Editing a nanobody against anthranilate phosphoribosyltransferase

The target was anthranilate phosphoribosyltransferase from Anaerolineae.

Target sequence: MTTSVNPTKLHQELLAAGLPVVSVASDGRVDYSRDLTTTEQITAAAVIAAHNTSQSTEEARIAAYFDSGISLQDLVFALWYKIMQGDATNADAIQASMDSINTTIH

Starting nanobody, numbered sequentially along its chain: EVQLVESGGGLVQPGGSLRLSCAASDYPISYLLTGWYRQAPGKGREFVAAILDESITRYADSVKGRFTISRDNSKNTVYLQMNSLRAEDTAVYYCAALDLLNVRADYWGQGTQVTVSS

Predicted structure:
């Protein structure tokens, strides 16, 4: 299990919290357009902590999907049949497996 | 909700190059299986390329060696580099994605026109 930052998502989360963010690096370093006030520092820390928790769960789930035997080929075929033939059978089967896995990862 | 916005289309001469972009908003591109499809006038939709990550890609035979799909997570964007363009590549190109956390959810962009003519 890895706890990693999604720079685009974290950037949007910080902007939504009213922070003067300029960029978020792939390693999680955040650049602001000015020094943050004490209140803003508290807000930024809370946003970053919530982001890391959400990313850890989502990453654990995705990793578990692939560990269970779901493959890239399965996903490519699922999207292909949905788009080209209106056939969701492959996607529904994959989703059922994912739903089962999700009950064990929070 | 996930929104996909294509850009980079245009008019180009045969043998030319274009780079298409598909920017995702409100959702990390790293959680999407993202692909490009195209539809020429009067024809059905055709698969072009798909990417899960930088090392895991798939191409239609008709574009192998000429098109390259890539991803930049820091910009939340997937690219399609199209080289050695031919008249038969003329189409509206659509970005489409499948949510790896909910594979019943698929998303589409509005399309970008690519026209290859002299």
């Amino acid at each position: 299990m890895t706890t990693s930052v999604n720079p685009t998502k974290l950037h949007q989360e910080l902007l939504a919290a009213g922070l003067p963010v300029v960029s978020v690096a792939s390693d999680g370093r955040v650049d602001y357009s000015r020094d943050l006030t004490t209140t803003e520092q508290i807000t930024a820390a809370a946003v970053i902590a919530a982001h890391n928790t959400s990313q850890s769960t989502e990453e654990a789930r995705i990793a578990a999907y692939f560990d269970s035997g779901i493959s890239l080929q399965d996903l490519v075929f699922a999207l292909w049949y949905k788009i080209m033939q209106g056939d969701a059978t492959n996607a529904d089967a994959i989703q059922a497996s994912m739903d089962s896995i999700n009950t064990t990862i929070h | 909700e996930v929104q996909l916005v294509e850009s980079g289309g245009g008019l180009v001469q045969p043998g030319g190059s274009l780079r298409l972009s598909c920017a995702a908003s409100d959702y990390p591109i790293s959680y999407l299986l993202t692909g490009w499809y195209r539809q020429a006038p009067g024809k059905g939709r055709e698969f072009v390329a798909a990417i899960l990550d930088e090392s895991i890609t798939r191409y239609a035979d008709s574009v192998k060696g000429r098109f390259t799909i890539s991803r930049d997570n820091s910009k939340n964007t997937v690219y399609l580099q199209m080289n050695s363009l031919r008249a038969e590549d003329t189409a509206v190109y659509y970005c489409a994605a499948l949510d790896l956390l909910n594979v019943r959810a698929d998303y589409w962009g509005q399309g970008t026109q690519v026209t290859v003519s002299s």

All structures and outcomes here came from computed predictions, and none was measured.

Round 1 made L101W and N102L in CDR3 of the starting nanobody, the first template. The binder's Leu101 had rested against target Glu58 and Ile62, while its Asn102 only grazed target Gln95. The prediction for this variant was weaker binding, and the template was kept. No reliable pose emerged. Tryptophan may have been too bulky, but the effects of the two edits could not be separated.

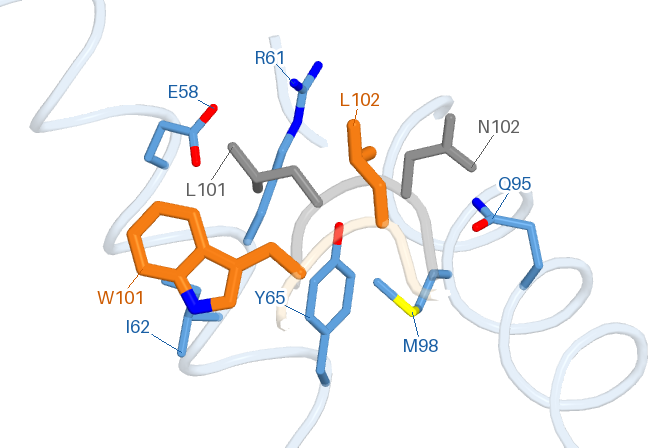
L101W and N102L beside target Glu58, Ile62 and Gln95, with old side chains in gray, new ones in orange and target residues in blue. Dashes in these pictures mark polar contacts in a single prediction; a bond that most other predictions lack is treated as absent in the text.

Round 2 tried L101K alone, putting a positive charge in place of the leucine beside target Glu58 and Ile62. With lysine swapped in, the nanobody ended up a weaker predicted binder, and the edit was dropped. The variant could not be placed with confidence. A nearby glutamate does not guarantee a salt bridge, and losing leucine's nonpolar fit probably cost more than the charge offered.

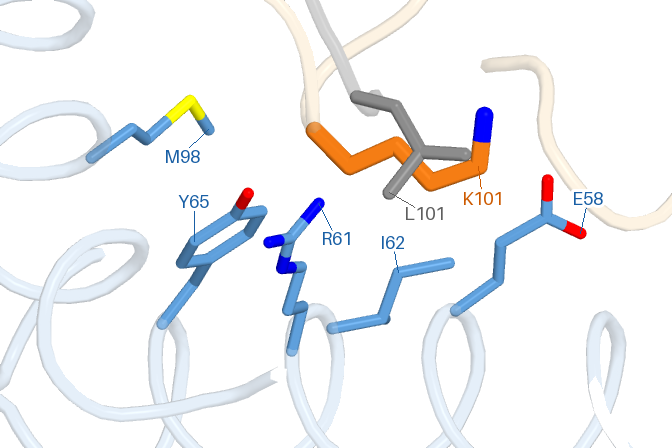
L101K laid onto the earlier design's pose, near target Glu58, Arg61 and Ile62.

Round 3 made I56N in CDR2, where the binder's Ile56 had leaned on target Leu72. Predicted binding after the edit improved, and the variant became the template. The new asparagine only brushed target Leu72, so the contacts did not explain the gain. A polar side chain may simply have suited a partly exposed position.

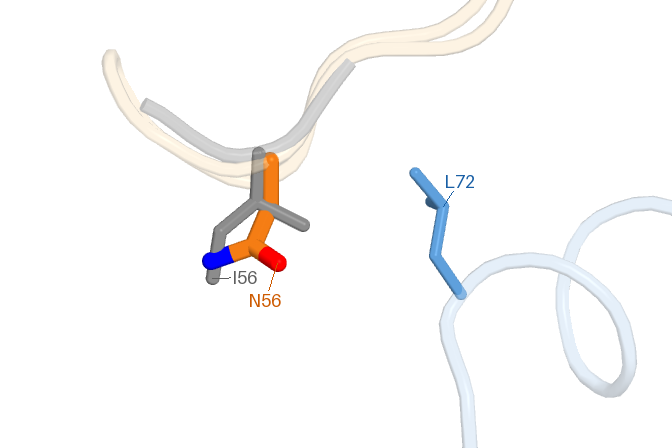
I56N beside target Leu72, with the old binder laid onto the new pose.

Round 4 combined Y27R in CDR1 with L98V in CDR3. The binder's Tyr27 had made no lasting contact, whereas its Leu98 lay against target Leu75, Leu79 and Lys82. With these edits, the nanobody was expected to bind far less avidly, and neither was kept. No dependable pose was found. The shorter valine may have left a gap against the target's leucines, though losing the tyrosine could also have disturbed CDR1.

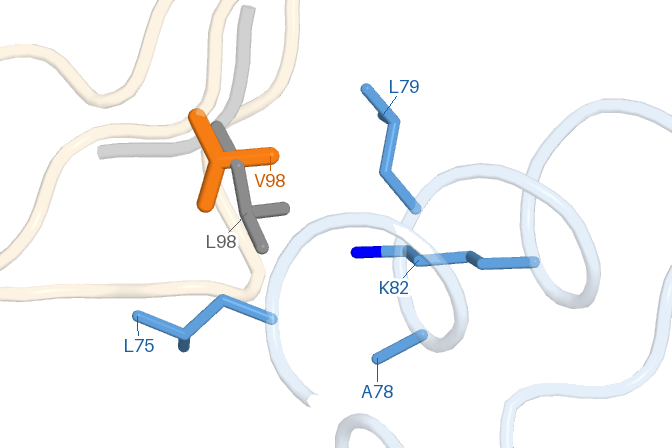
L98V among target Leu75, Ala78, Leu79 and Lys82.

Round 5 made L101F, giving an aromatic ring to the position that touched target Glu58 and Ile62. Benchmarked against the template, the variant ranked lower for predicted binding and was set aside. Phenylalanine kept those contacts and also reached target Tyr65. Touching more of the target therefore did not mean fitting it better, perhaps because a flat, rigid ring sat less comfortably on this helix than leucine did.

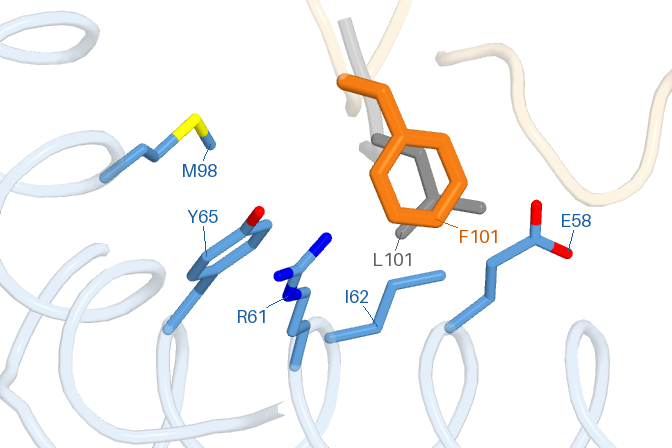
L101F beside target Glu58, Ile62 and Tyr65.

Round 6 made L33G in CDR1, where the leucine had sat against target Leu75 and Val76. The variant was predicted to bind far worse, and the template stood. Its position on the target was uncertain. Glycine has no side chain to cover a nonpolar surface and also loosens the backbone, and either effect could have contributed.

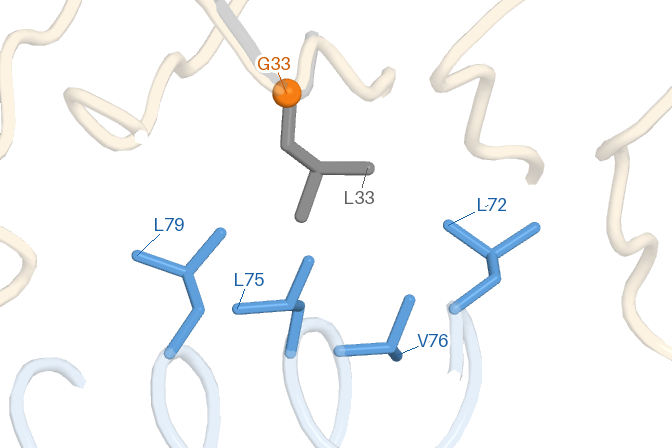
L33G facing target Leu72, Leu75, Val76 and Leu79.

Round 7 tried L101I, exchanging the leucine next to target Glu58 and Ile62 for its isomer. The computed verdict was weaker binding, so leucine stayed. The nanobody adopted a different pose, in which its Ile101 had no consistent contact with the target. Isoleucine is as large and about as hydrophobic as leucine but branches closer to the backbone. Together with the lysine and phenylalanine results, this suggested that the site depended on leucine's particular shape.

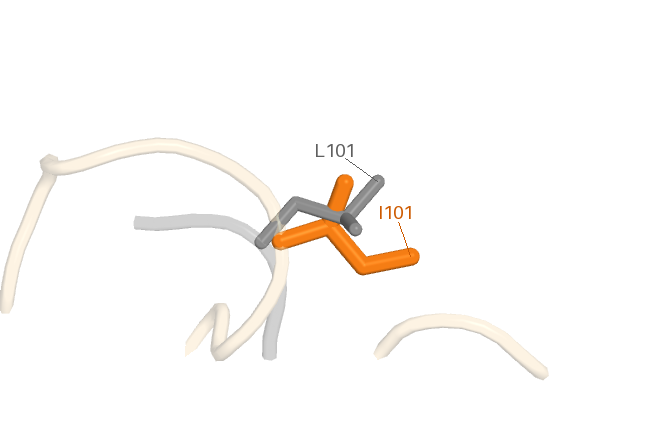
L101I with the old binder laid onto the new pose and no target residue near enough to draw.

Round 8 paired L33I with L98P. The binder's Leu33 had touched target Leu75 and Val76, and its Leu98 had touched target Leu75, Leu79 and Lys82. With both swapped in, the nanobody ended up a far weaker binder in the prediction, and the pair was discarded. There was no trustworthy pose to inspect. Proline restricts the backbone and might have distorted the base of CDR3, but both edits altered packing around target Leu75, so neither could take the blame alone.

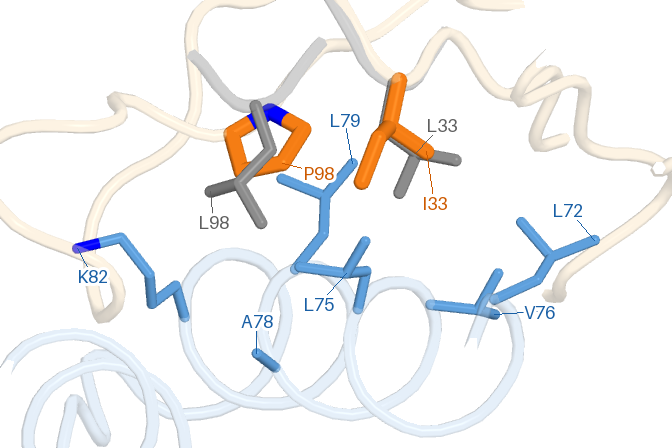
L33I and L98P laid onto the earlier design's pose, near target Leu75, Val76, Leu79 and Lys82.

Round 9 made L33Q and, in CDR2, R58K. The binder's Leu33 had lain against target Leu75 and Val76, while its Arg58 touched target Leu72 and Gln73 and hydrogen-bonded to the latter. Modelled binding after these edits improved, and both entered the template. The new glutamine lay against target Leu72 and Leu75, and the lysine against target Val76.

Other contacts shifted too. Binder Leu100 gained target Phe66, and binder Asp106 moved its packing from target Lys82 to Leu79 while keeping its salt bridge to that lysine. Binder Arg45 and Val103 lost touch with target Met84 and Ala91, respectively. Glutamine and lysine can both lay their carbon stems on a nonpolar surface while their tips stay in water. That may have let the interface settle more favorably, although neither edit was tested alone.

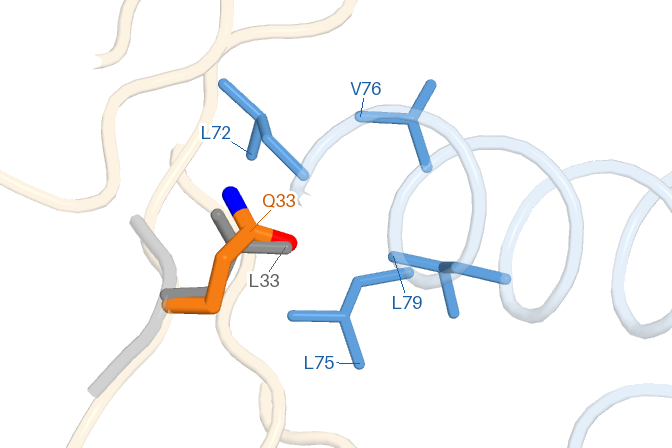
L33Q facing target Leu72, Leu75, Val76 and Leu79.

Round 10 made V103I in CDR3. The valine had nestled against target Ile94, Gln95 and Met98, with a backbone hydrogen bond to that glutamine. With this edit, the nanobody was expected to bind much as before, and the template did not change. Isoleucine preserved those interactions and reached target Ala91, while binder Tyr31 gained a hydrogen bond to target Glu59. The site apparently had room for an extra carbon but little use for it.

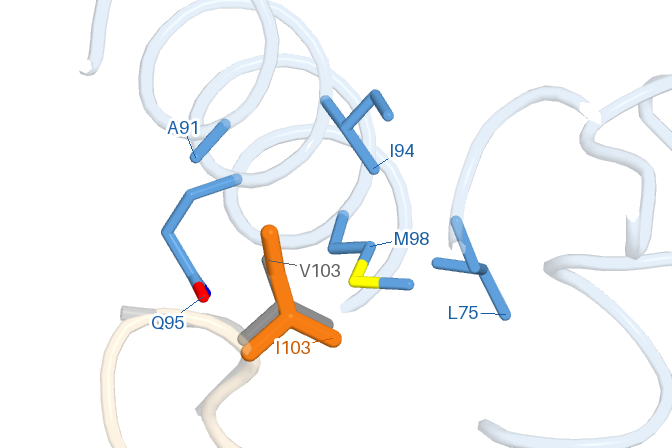
V103I among target Ala91, Ile94, Gln95 and Met98.

Round 11 combined Q33V with D106N. The binder's Gln33 had touched target Leu72 and Leu75, and its Asp106, in CDR3, had rested on target Leu79 and formed a salt bridge with target Lys82. Compared with the template, the variant ranked lower for computed binding and was not kept. Valine touched only target Leu75, and asparagine lay against target Lys82 and Ile83 without the salt bridge. Binder Arg45, Leu98 and Val103 picked up target Met84, Ala78 and Ala91, respectively. The lost charge pair, valine's shorter reach, or both probably outweighed those additions.

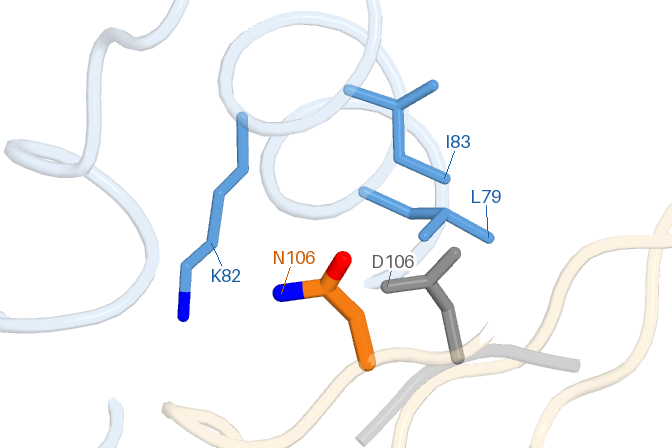
D106N beside target Leu79, Lys82 and Ile83.

Round 12 made K58E and L100T. The binder's Lys58 had leaned on target Val76, and its Leu100, in CDR3, on target Ile62 and Phe66. The variant was predicted to bind far worse, and both edits were dropped. Glutamate touched target Leu72 and Gln73, hydrogen-bonding to the latter, while threonine only skimmed target Ile62, Tyr65, Leu75 and Met98. Binder Arg45 and Val103 regained target Met84 and Ala91. Losing leucine's firm hydrophobic contact was a plausible cause, but the charge reversal could also have mattered.

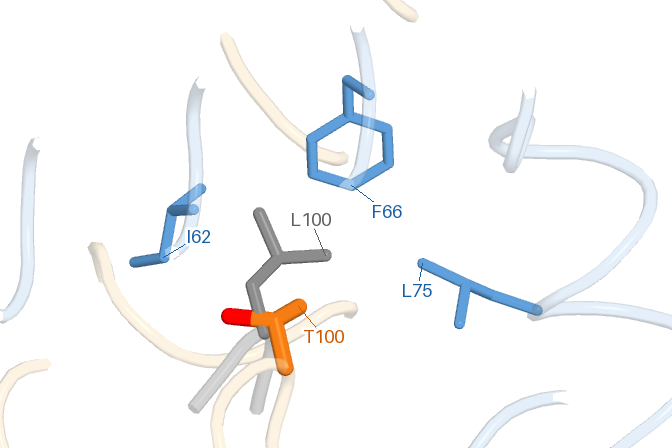
L100T near target Ile62, Phe66 and Leu75.

Round 13 tried Y31E in CDR1. The tyrosine had hydrogen-bonded to target Gln55 and lain against target Glu58, Glu59 and Ile62. The prediction here was about the same binding, so the template remained. Glutamate kept the hydrogen bond and formed a salt bridge with target Lys9, but it sat near the like charge of target Glu58. The new attraction may have been offset by that repulsion and by the loss of the ring's packing.

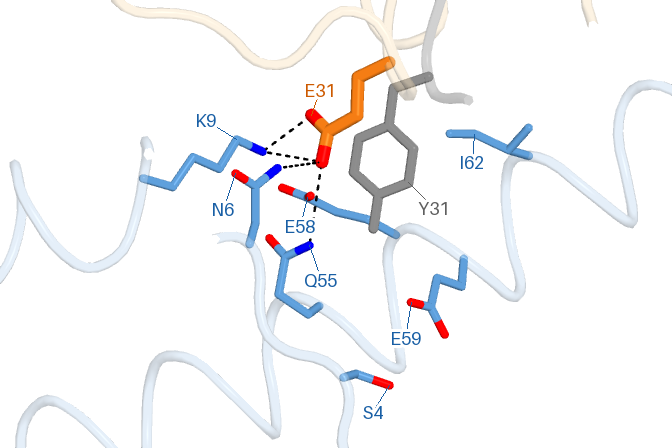
Y31E near target Lys9, Gln55, Glu58 and Ile62.

Round 14 paired A50L in CDR2 with N102H in CDR3. The binder's Ala50 had made only glancing contact with target Leu72 and Val76, as had its Asn102 with target Gln95. Swapping these in left a far weaker predicted binder, which was discarded. No convincing pose was obtained. A light contact need not mean spare room, and leucine may have crowded the interface, though histidine's part was unknown.

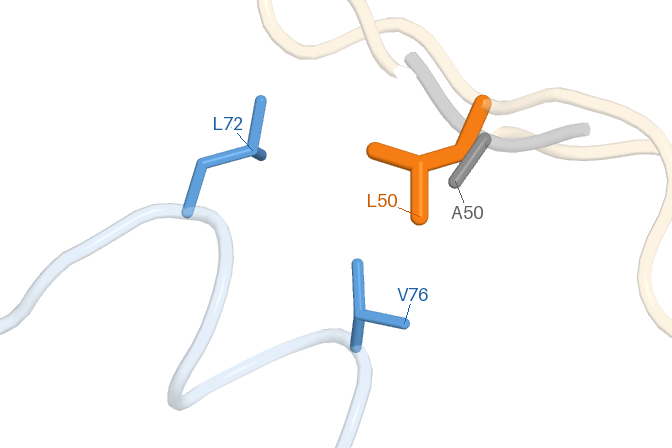
A50L beside target Leu72 and Val76.

Round 15 made K58L and V103W. The binder's Lys58 had touched target Val76, and its Val103 had sat against target Ile94, Gln95 and Met98, with the backbone hydrogen bond to the glutamine. Predicted binding after these edits was greatly reduced, and the template was retained. The pose was too uncertain to assign contacts. A site that accepted isoleucine might not have held the much larger tryptophan, but that edit was not isolated.

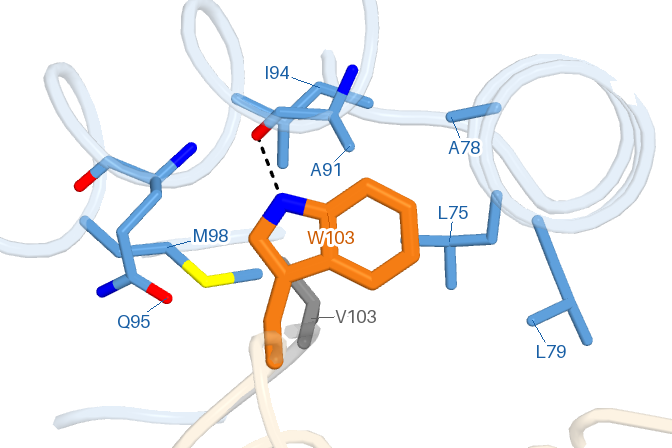
V103W among target Leu79, Ala91, Ile94, Gln95 and Met98.

Round 16 made Y31K, replacing the tyrosine that hydrogen-bonded to target Gln55 and touched target Glu58, Glu59 and Ile62. With this edit, the nanobody was expected to bind more avidly, and it became the template. Lysine kept the hydrogen bond and the contact with target Ile62, and it added a salt bridge to target Glu58. Glutamate at this position had also made a salt bridge, so lysine's advantage probably lay in complementing the acidic helix while its long stem preserved some packing.

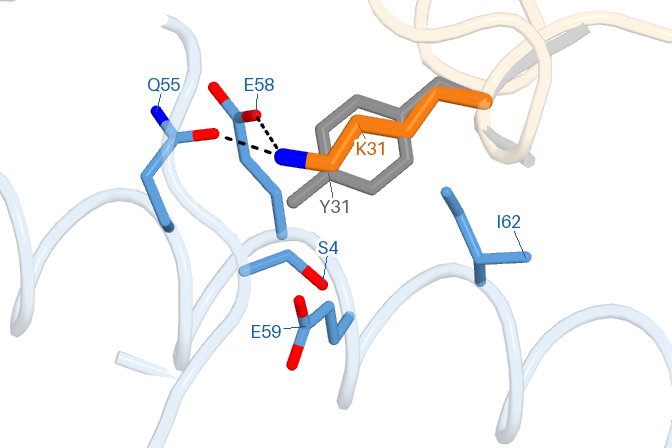
Y31K near target Gln55, Glu58, Glu59 and Ile62.

The best design overall carried Y31K, L33Q, I56N and R58K. It was predicted to bind far better than the starting nanobody, and its interface was modelled with confidence.

Final sequence: EVQLVESGGGLVQPGGSLRLSCAASDYPISKLQTGWYRQAPGKGREFVAAILDESNTKYADSVKGRFTISRDNSKNTVYLQMNSLRAEDTAVYYCAALDLLNVRADYWGQGTQVTVSS

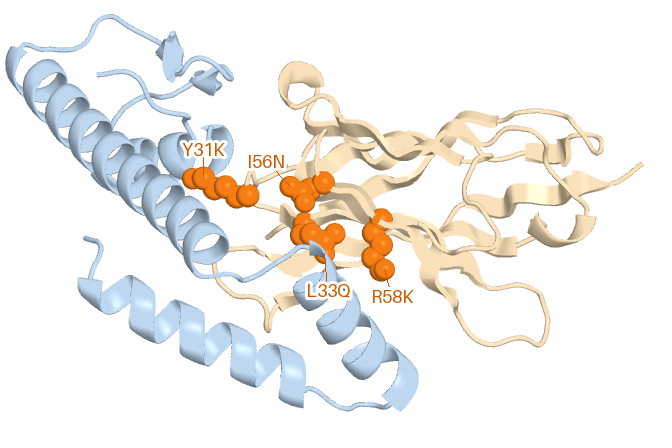
The whole final complex, with the target in pale blue, the binder in pale orange and the side chains that differ from the start as orange spheres.

The predictions favored a binder that laid well-fitted aliphatic side chains on the target's helices. In CDR3, Leu98 covered target Leu75 and Leu79, Leu100 covered target Ile62 and Phe66, and Leu101 met target Glu58 and Ile62. The case for leucine was clearest at binder position 101, since positions 98 and 100 were changed only in paired edits. Binder position 103 accepted valine or isoleucine against target Ile94, Gln95 and Met98. The framework's Tyr37, Phe47 and Trp108 extended the nonpolar contact but were never varied.

Around this core, the predictions favored polar residues and complementary charges: lysine at binder position 31 facing target Glu58, asparagine at binder position 56, and the binder's Gln33 and Lys58 as a pair. The best design also kept salt bridges from binder Asp106 to target Lys82 and from the untested binder Arg104 to target Asp92. The predictions disfavored glycine at binder position 33 and every replacement tried for binder Leu101. With less certainty, because the edits came in pairs, they also argued against shrinking the binder's Leu98 or Leu100, neutralizing its Asp106, making its position 58 acidic, or adding much bulk at its positions 50 and 103.